Tuning a minibinder against an RNA methyltransferase

The target was ribosomal RNA large subunit methyltransferase H from Citrifermentans bemidjiense. Its site spanned several helices and a neighboring loop, mixing aromatic and aliphatic side chains with charged ones.

Target sequence: MRLKLLWVGKTQESWVRTGIEEYAGRIRRYLPLEILEAREEKGAQAAAMRERECERLAKLIPKGGRLVLLDERGEAMTSPELASFLSKNRDQGTQDLVFAIGGAYGFTDQFRSQAFKSISLSRMTLTHQMVRVFLLEQIYRGFTIINCEPYHHE

Starting binder, 69 residues: MAKEIDKFLKKILKEAEKGDPNTTEKAFKIMFYSYAKLKKAGLLSKEINRIYRKRLHKLFKVRKKKINQ

Predicted structure:
């Protein structure tokens, strides 16, 4: 199984980039991970920007990839539940598990219809930069649970 | 130096536990920025790295709320 993380816009904050690199490096000890950044839209109406951003995200999804959306209104998951989700997909032979974080304008209904699942990893509203680091840490935490490492219970 | 770093990170974490989401985001910024500076300077010993891992771990827990809260 390969992980792919997709989001809209480049990581511009140095502390966010440091966090991404740290947890991405830890995850890569368990399985292959690719992070892809879709170009952010500017200077148009919100609906048009949302559409164009989702089109770019869709092009980055491999054929047969399982798409999981990060959405505040998605299914809430605890860290053990995320671990079970990751383990189940690996054991079922899912080739590509794809997590997507939307831009400031969210996802179109058409793009949402492609999702295997929509999840929420926190009840608190997170900035789009912060969500990137939080998602990576939560995935890493999930693999520490799967492999019975002490991290989660520390 | 490791004890001084731990005291500093504990203080940042304690403030994040009291504060709103903006205080928590500032804490993440401080911890990752200072971590990166120490790493670039070659000052990230095993003990200092363990301290950062421990404090960042707790900060992530502060940010994640249980569904039933």
């Amino acid at each position: 199984m390969r992980l792919k993380l997709l989001w809209v816009g480049k990581t511009q904050e140095s502390w966010v980039r440091t966090g991404i690199e740290e947890y991405a490096g830890r995850i890569r000890r368990y399985l292959p991970l690719e992070i892809l950044e879709a170009r952010e839209e500017k200077g148009a109406q919100a609906a048009a920007m949302r559409e164009r951003e989702c089109e770019r995200l869709a092009k980055l999804i491999p054929k047969g990839g399982r798409l999981v959306l990060l959405d505040e209104r998605g299914e809430a998951m605890t860290s053990p539940e995320l671990a079970s989700f990751l383990s189940k997909n690996r054991d079922q032979g899912t080739q590509d598990l794809v997590f997507a974080i939307g831009g400031a304008y969210g996802f179109t209904d058409q793009f949402r219809s492609q999702a295997f699942k929509s999840i929420s990893l926190s009840r608190m509203t997170l900035t789009h930069q912060m969500v990137r680091v939080f998602l990576l840490e939560q995935i890493y935490r999930g693999f520490t649970i799967i492999n019975c490492e002490p991290y989660h219970h520390e | 130096m490791a004890k001084e770093i731990d005291k500093f990170l504990k203080k940042i974490l304690k403030e994040a536990e009291k504060g709103d989401p903006n205080t928590t985001e500032k804490a993440f910024k401080i911890m990752f920025y200072s971590y990166a500076k120490l790493k670039k300077a070659g000052l990230l010993s095993k003990e200092i790295n363990r301290i950062y891992r421990k404090r960042l771990h707790k900060l992530f827990k502060v940010r994640k709320k249980k569904i039933n809260q």

The binder faced the site with its second and third helices. Each design below was made from the best one so far, called the parent. Nothing was measured in a lab: all structures and effects on binding were predictions.

The first design combined F32N and Y35N in helix 2 with F60R in helix 3. F32 had rested against the target's W15, T18, G19, Y23 and V133, Y35 had hydrogen-bonded to its E22, and F60 had covered its Y23, V133, F134 and E137. The prediction was that this design, if tested, should come out far behind the parent. No reliable binding pose emerged. Losing so much aromatic surface probably hurt, though no single mutation could be blamed.

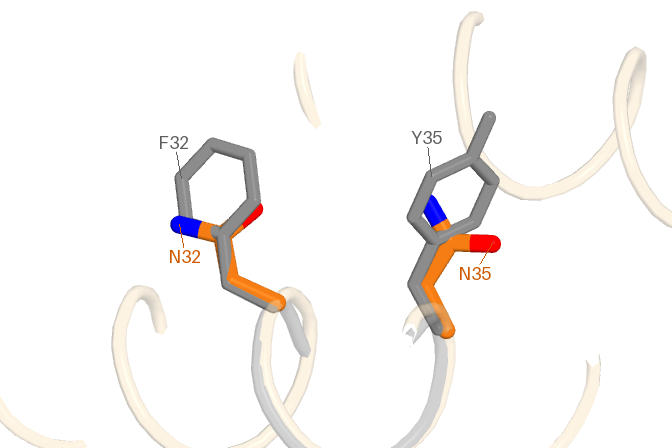
F32N and Y35N, with the parent overlaid on the new pose: old side chains are gray, new ones orange, and target residues, blue in other close-ups, too distant to draw. These views use one predicted model apiece and draw its polar contacts as dashes; the text counts only contacts that most of the models share.

A36N enlarged a helix 2 alanine that sat against the target's T18. It was flagged for a large predicted loss of affinity. The binder found no convincing placement, perhaps because asparagine needed more room than a methyl group.

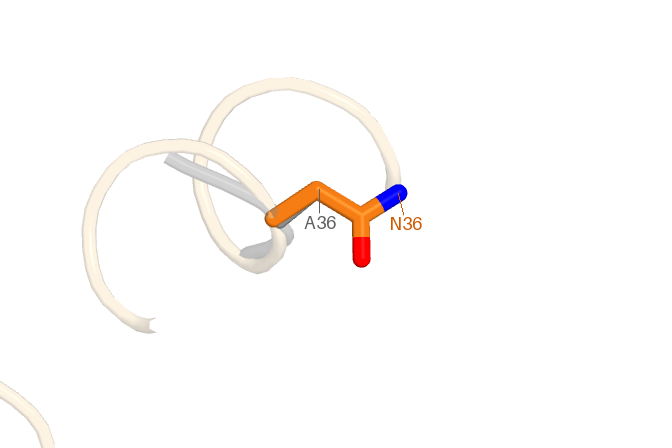
A36N, with the parent overlaid on the new pose and no target residue in drawing range.

K61R, K64A and K66Q came together in helix 3. K61 and K66 had only grazed the target, while K64 had touched its F134 and hydrogen-bonded to its Q138 and the backbone of M77 and L121. Here was the deal: the variant was predicted to bind worse. A64 made no lasting contact, and Q66 met the target's M124. R61 bonded to the target's H152 backbone but put a positive charge near its R141. That repulsion was a plausible cause, though not an isolated one.

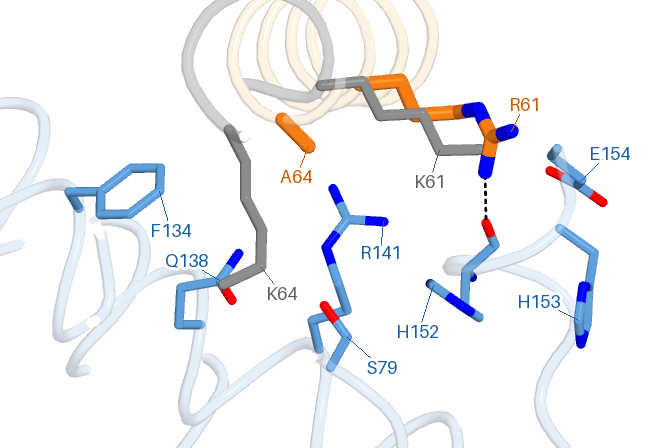
K64A and K61R with target residues including F134, Q138, R141 and H152.

Next came Y35H, H57M and K66Y. Y35 had bonded to the target's E22, and K66 had brushed its R123. H57, in helix 3, had hydrogen-bonded to the target's R141 and Y151 backbone while leaning on Y151 and E154. In the modelled complex, this variant bound far less favorably than the parent. Its placement was too uncertain to separate the three effects.

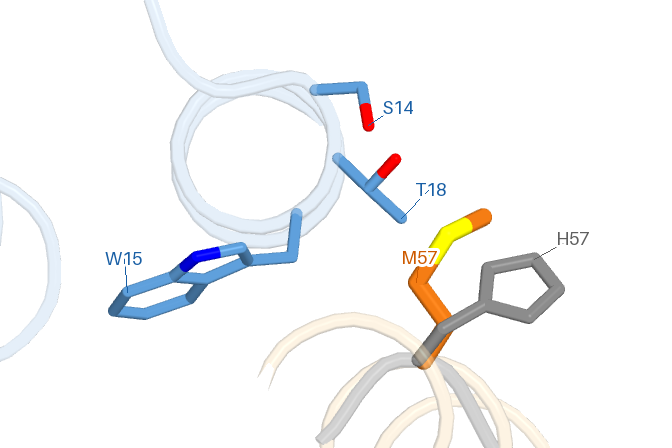
H57M with target S14, W15 and T18, the parent overlaid on the new pose.

A36Y put a large ring in place of the alanine beside the target's T18. Compared with the parent, its predicted binding was judged far worse, again without a dependable pose. Two quite different larger residues had now failed here, suggesting a tight space.

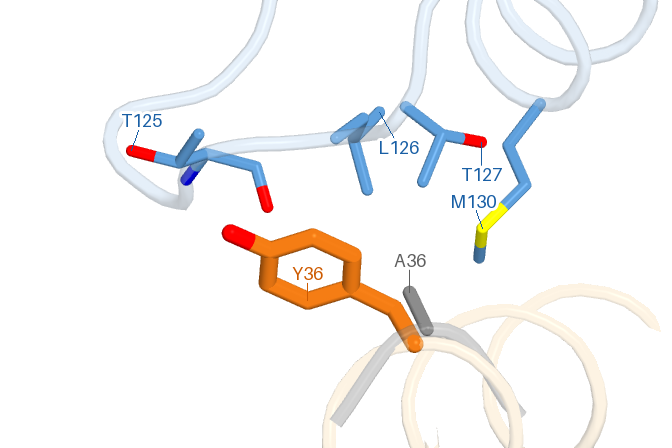
A36Y with target T125, L126, T127 and M130, the parent overlaid on the new pose.

K61D reversed the charge of a lysine that hovered by the target's R141, H152 and E154. K61D versus the parent: stronger, by prediction. D61 formed a salt bridge with the target's R141, while K64 lost its bond to the target's L121 backbone. Giving that arginine a partner in place of a like charge probably explained the gain. K61D was carried forward.

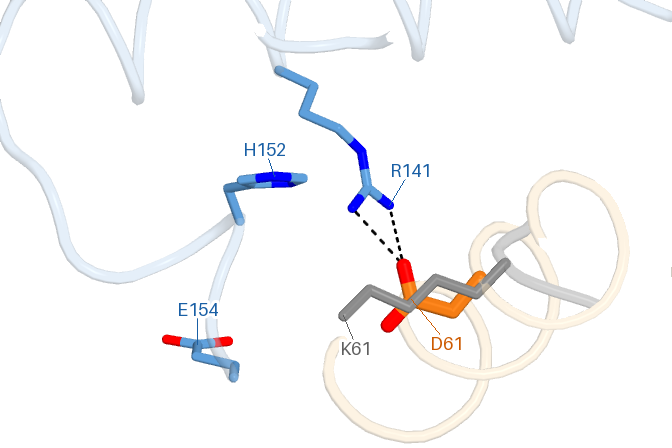
K61D with target R141, H152 and E154.

D61N then neutralized the aspartate paired with the target's R141. If tested, it was expected to come out about level with the parent, so D61 stayed. N61 still hydrogen-bonded to that arginine, suggesting that a short polar partner could serve without a full negative charge.

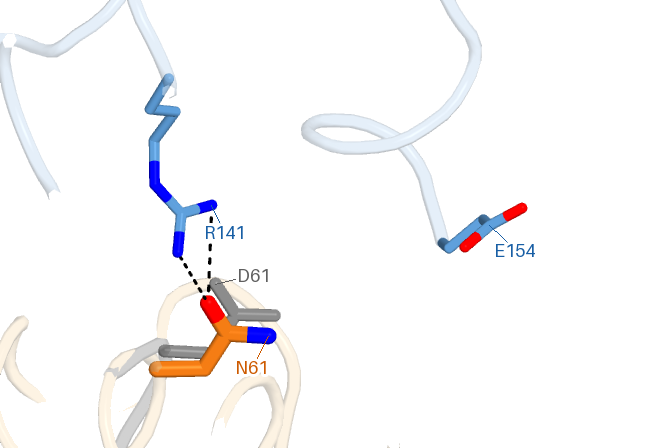
D61N with target R141 and E154.

F60L trimmed the ring lying on the target's Y23, V133, F134 and E137. The flag here was a large predicted drop in affinity, with no trustworthy pose. Leucine is hydrophobic too, so this patch seemed to need phenylalanine's size or flat face.

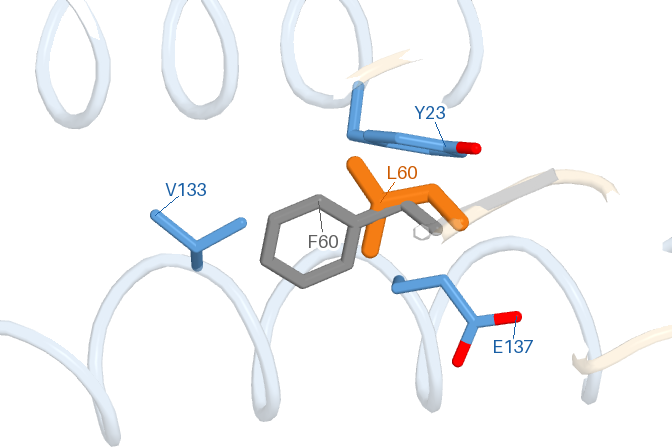
F60L with target Y23, V133 and E137, the parent overlaid on the new pose.

K29I replaced a helix 2 lysine lying along the target's W15. The upshot was much worse predicted binding, and the complex was poorly defined. Lysine's long, flexible chain may have fitted the tryptophan ring better than branched isoleucine did.

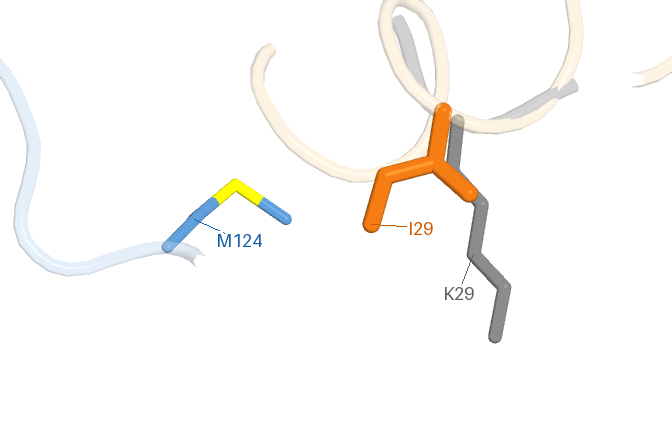
K29I with target M124, the parent overlaid on the new pose.

K29E gave the same neighbor of the target's W15 a negative charge. As modelled, the variant bound far less favorably than the parent and had no clear placement. Both replacements removed a positive charge, which might have suited the tryptophan face or the target's nearby E13.

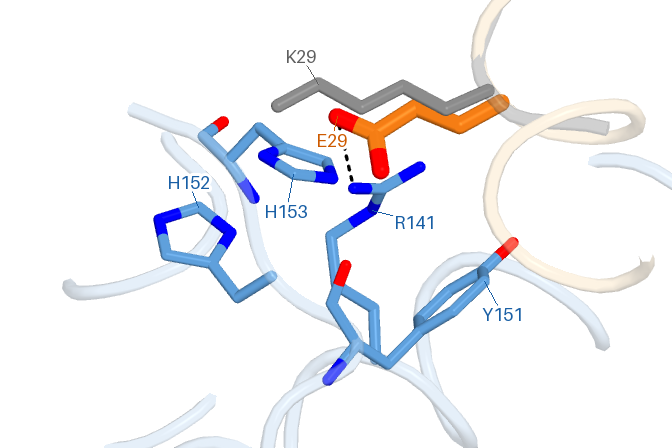
K29E with target R141, Y151, H152 and H153, the parent overlaid on the new pose.

K64G removed a side chain that, in this parent, hydrogen-bonded to the target's S79. Its computed binding was judged about equivalent, and the parent stayed. G64 made no stable contact, while K29 gained a salt bridge to the target's E13. The lysine at 64 appeared dispensable.

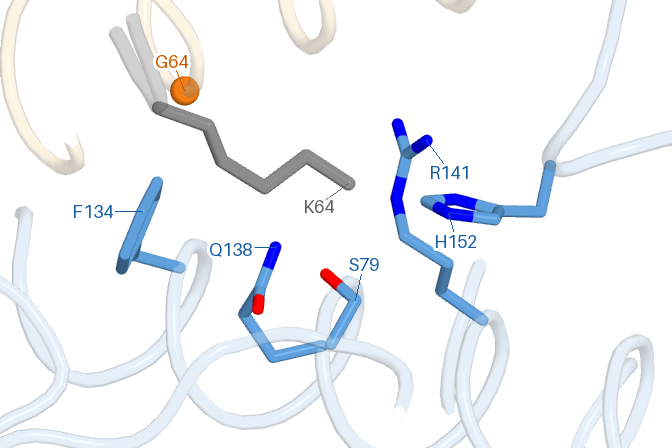
K64G with target residues including S79, F134 and Q138.

R63Y changed a helix 3 arginine resting on the target's M124, L126 and F134. Against the parent, the prediction was far stronger binding. Y63 settled onto the target's L126, M130 and F134, a greasy patch that probably suited a ring better than a charged group. The binder's I67 also gained backbone hydrogen bonds to the target's S122 and R123, and binder R53 paired with target E22. R63Y joined K61D in the parent.

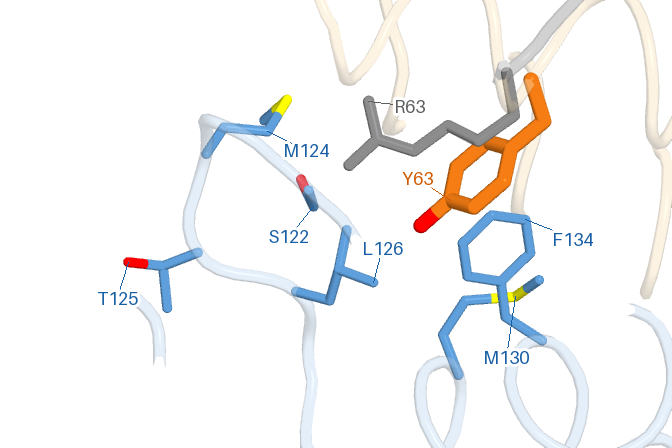
R63Y with target residues including M124, L126, M130 and F134.

N68Y, at the end of helix 3, replaced an asparagine hydrogen-bonded to the target's R123 backbone. In a test, it would be expected to fall behind the parent. Yet Y68 lay along the target's L121, S122 and R123 and bonded to the backbone of its M77 and L121. These contacts did not explain the loss.

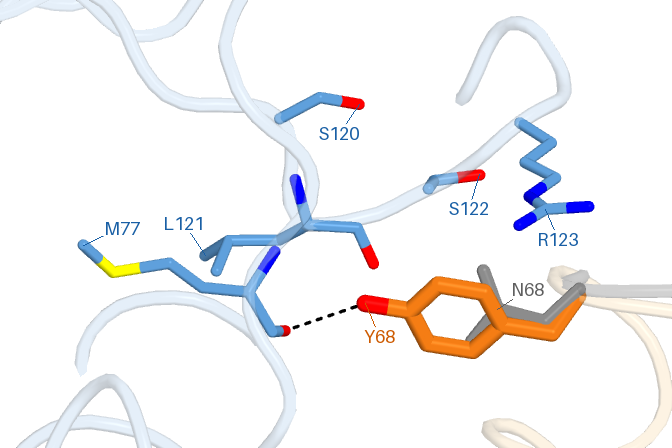
N68Y with target residues including M77, L121, S122 and R123.

F28M, H57F and Y63E altered three rings. F28, in helix 2, had touched the target's W15 and M130, H57 its Y151 and E154, and Y63 its L126, M130 and F134. The trio was flagged for a large predicted affinity loss. M28 kept the same neighbors, F57 lost the bond to the target's Y151 backbone, and E63 bonded to its S122 but left M130. A carboxylate against the target's L126 and F134 looked costly, though all three mutations could have contributed.

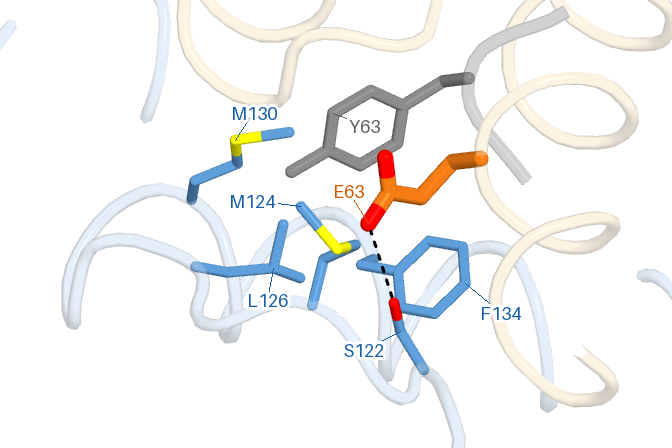
Y63E with target S122, M124, L126, M130 and F134.

K64G returned in the Y63 parent, where the lysine touched the target's F134 and bonded to its S79 and Q138. So here was the deal: predicted binding was about the same, and the parent was kept. G64 only skimmed the target's F134. The lost hydrogen bonds may have offered little over bonds to water.

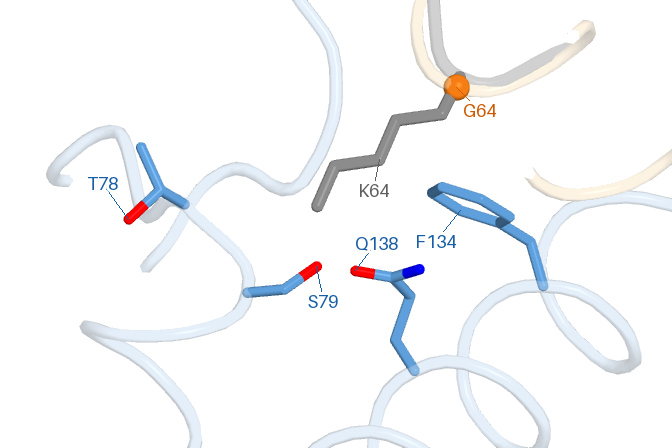
K64G with target T78, S79, F134 and Q138.

K29I, F32L and Y33K all lay in helix 2. K29 had touched the target's W15, F32 had stretched from that residue to Y23 and V133, and Y33 had grazed the target's S14 and W15. In the modelled complex, the variant bound less favorably than the parent. I29 still met the tryptophan, K33 stayed peripheral, and L32 fell short of the target's Y23 and V133. K29I was a reasonable suspect given its earlier result, although this time the pose survived.

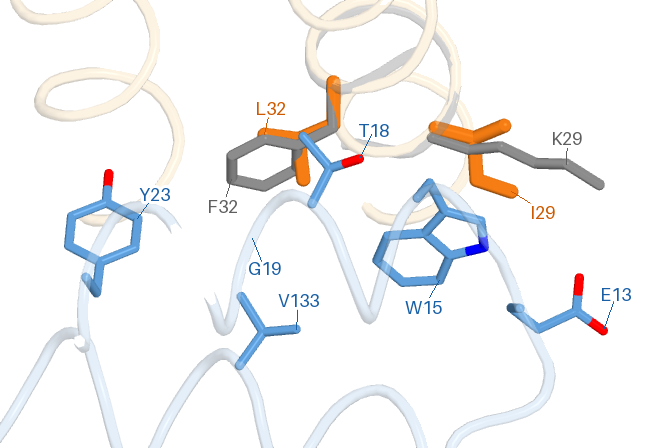
F32L and K29I with target residues including E13, W15, Y23 and V133.

Another design combined Y35L, K64G and K66Q. Y35 had bonded to the target's E22 and K64 to its S79 and Q138, while K66 had brushed its M124. Predicted binding was judged slightly better than the parent's, and all three were carried forward. L35 and Q66 hardly reached the target, and G64 had no persistent contact. The contacts offered no explanation for this small gain, and no one mutation could take the credit.

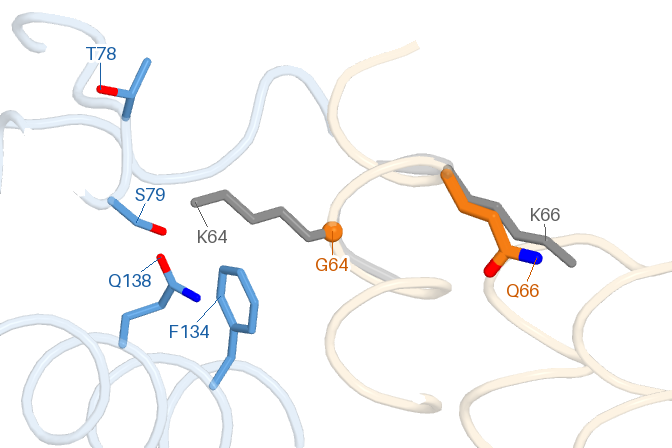
K64G and K66Q with target T78, S79, F134 and Q138.

Y33D replaced the tyrosine at the fringe of the target's S14 and W15. Y33D versus the parent: about equivalent in the prediction, so it was not kept. D33 hydrogen-bonded to the target's S14 and W15 backbone, perhaps only repaying the cost of pulling a carboxylate away from water.

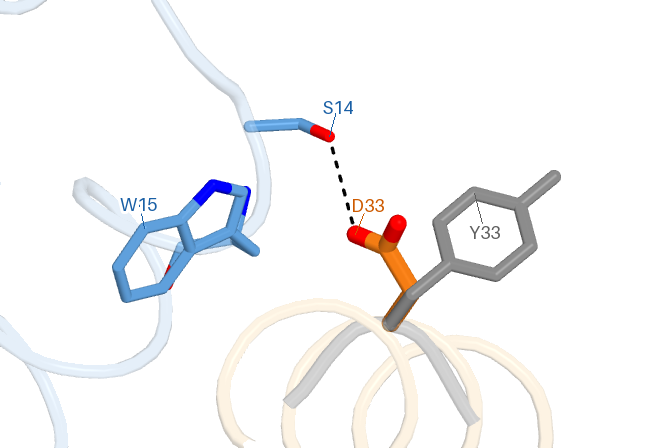
Y33D with target S14 and W15.

F32L, on its own, shortened the side chain touching the target's W15, T18, G19, Y23 and V133. If tested, it was expected to come out roughly level with the parent, and F32 stayed. L32 kept the target's W15, T18 and G19, suggesting that the longer reach was optional in this background.

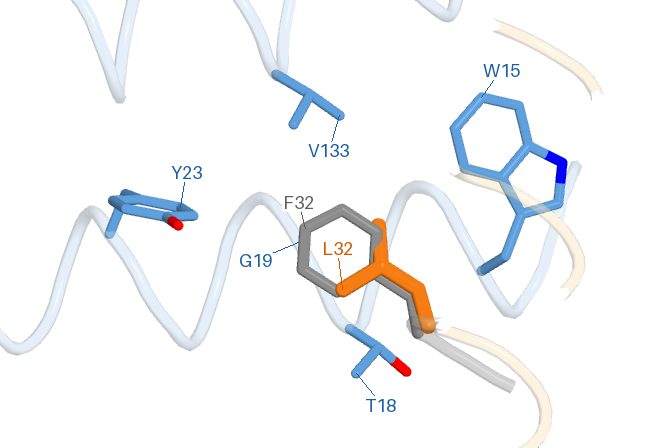
F32L with target W15, T18, G19, Y23 and V133.

The best design overall carried Y35L, K61D, R63Y, K64G and K66Q. It had a confidently modelled interface and was predicted to bind far better than the start.

Final sequence: MAKEIDKFLKKILKEAEKGDPNTTEKAFKIMFYSLAKLKKAGLLSKEINRIYRKRLHKLFDVYGKQINQ

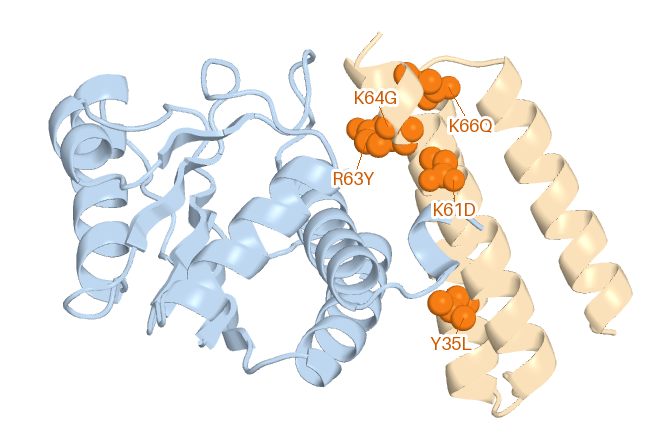
The final complex, with the target pale blue, the binder pale orange and side chains that differ from the start as orange spheres.

For this target, the predictions favored a hydrophobic face shared between two binder helices. On helix 3, that meant phenylalanine at 60 against the target's Y23, V133 and F134, and tyrosine at 63 on its L126, M130 and F134. On helix 2, it meant phenylalanine or leucine at 32 and lysine at 29 beside the target's W15, with a small alanine at 36 against its T18. The binder's F28 and H57 also sat in the interface, but were only changed alongside other residues, so their individual worth remained uncertain.

Around that core, the predictions favored aspartate or asparagine at binder position 61, facing the target's R141, and asparagine over tyrosine at 68, which joined I67 in holding the target's loop around R123. Positions 33 and 64 were more forgiving. The changes to avoid were enlarging 36, shrinking 60, replacing the lysine at 29, and placing a charge on the hydrophobic patch at 63 or a positive residue at 61.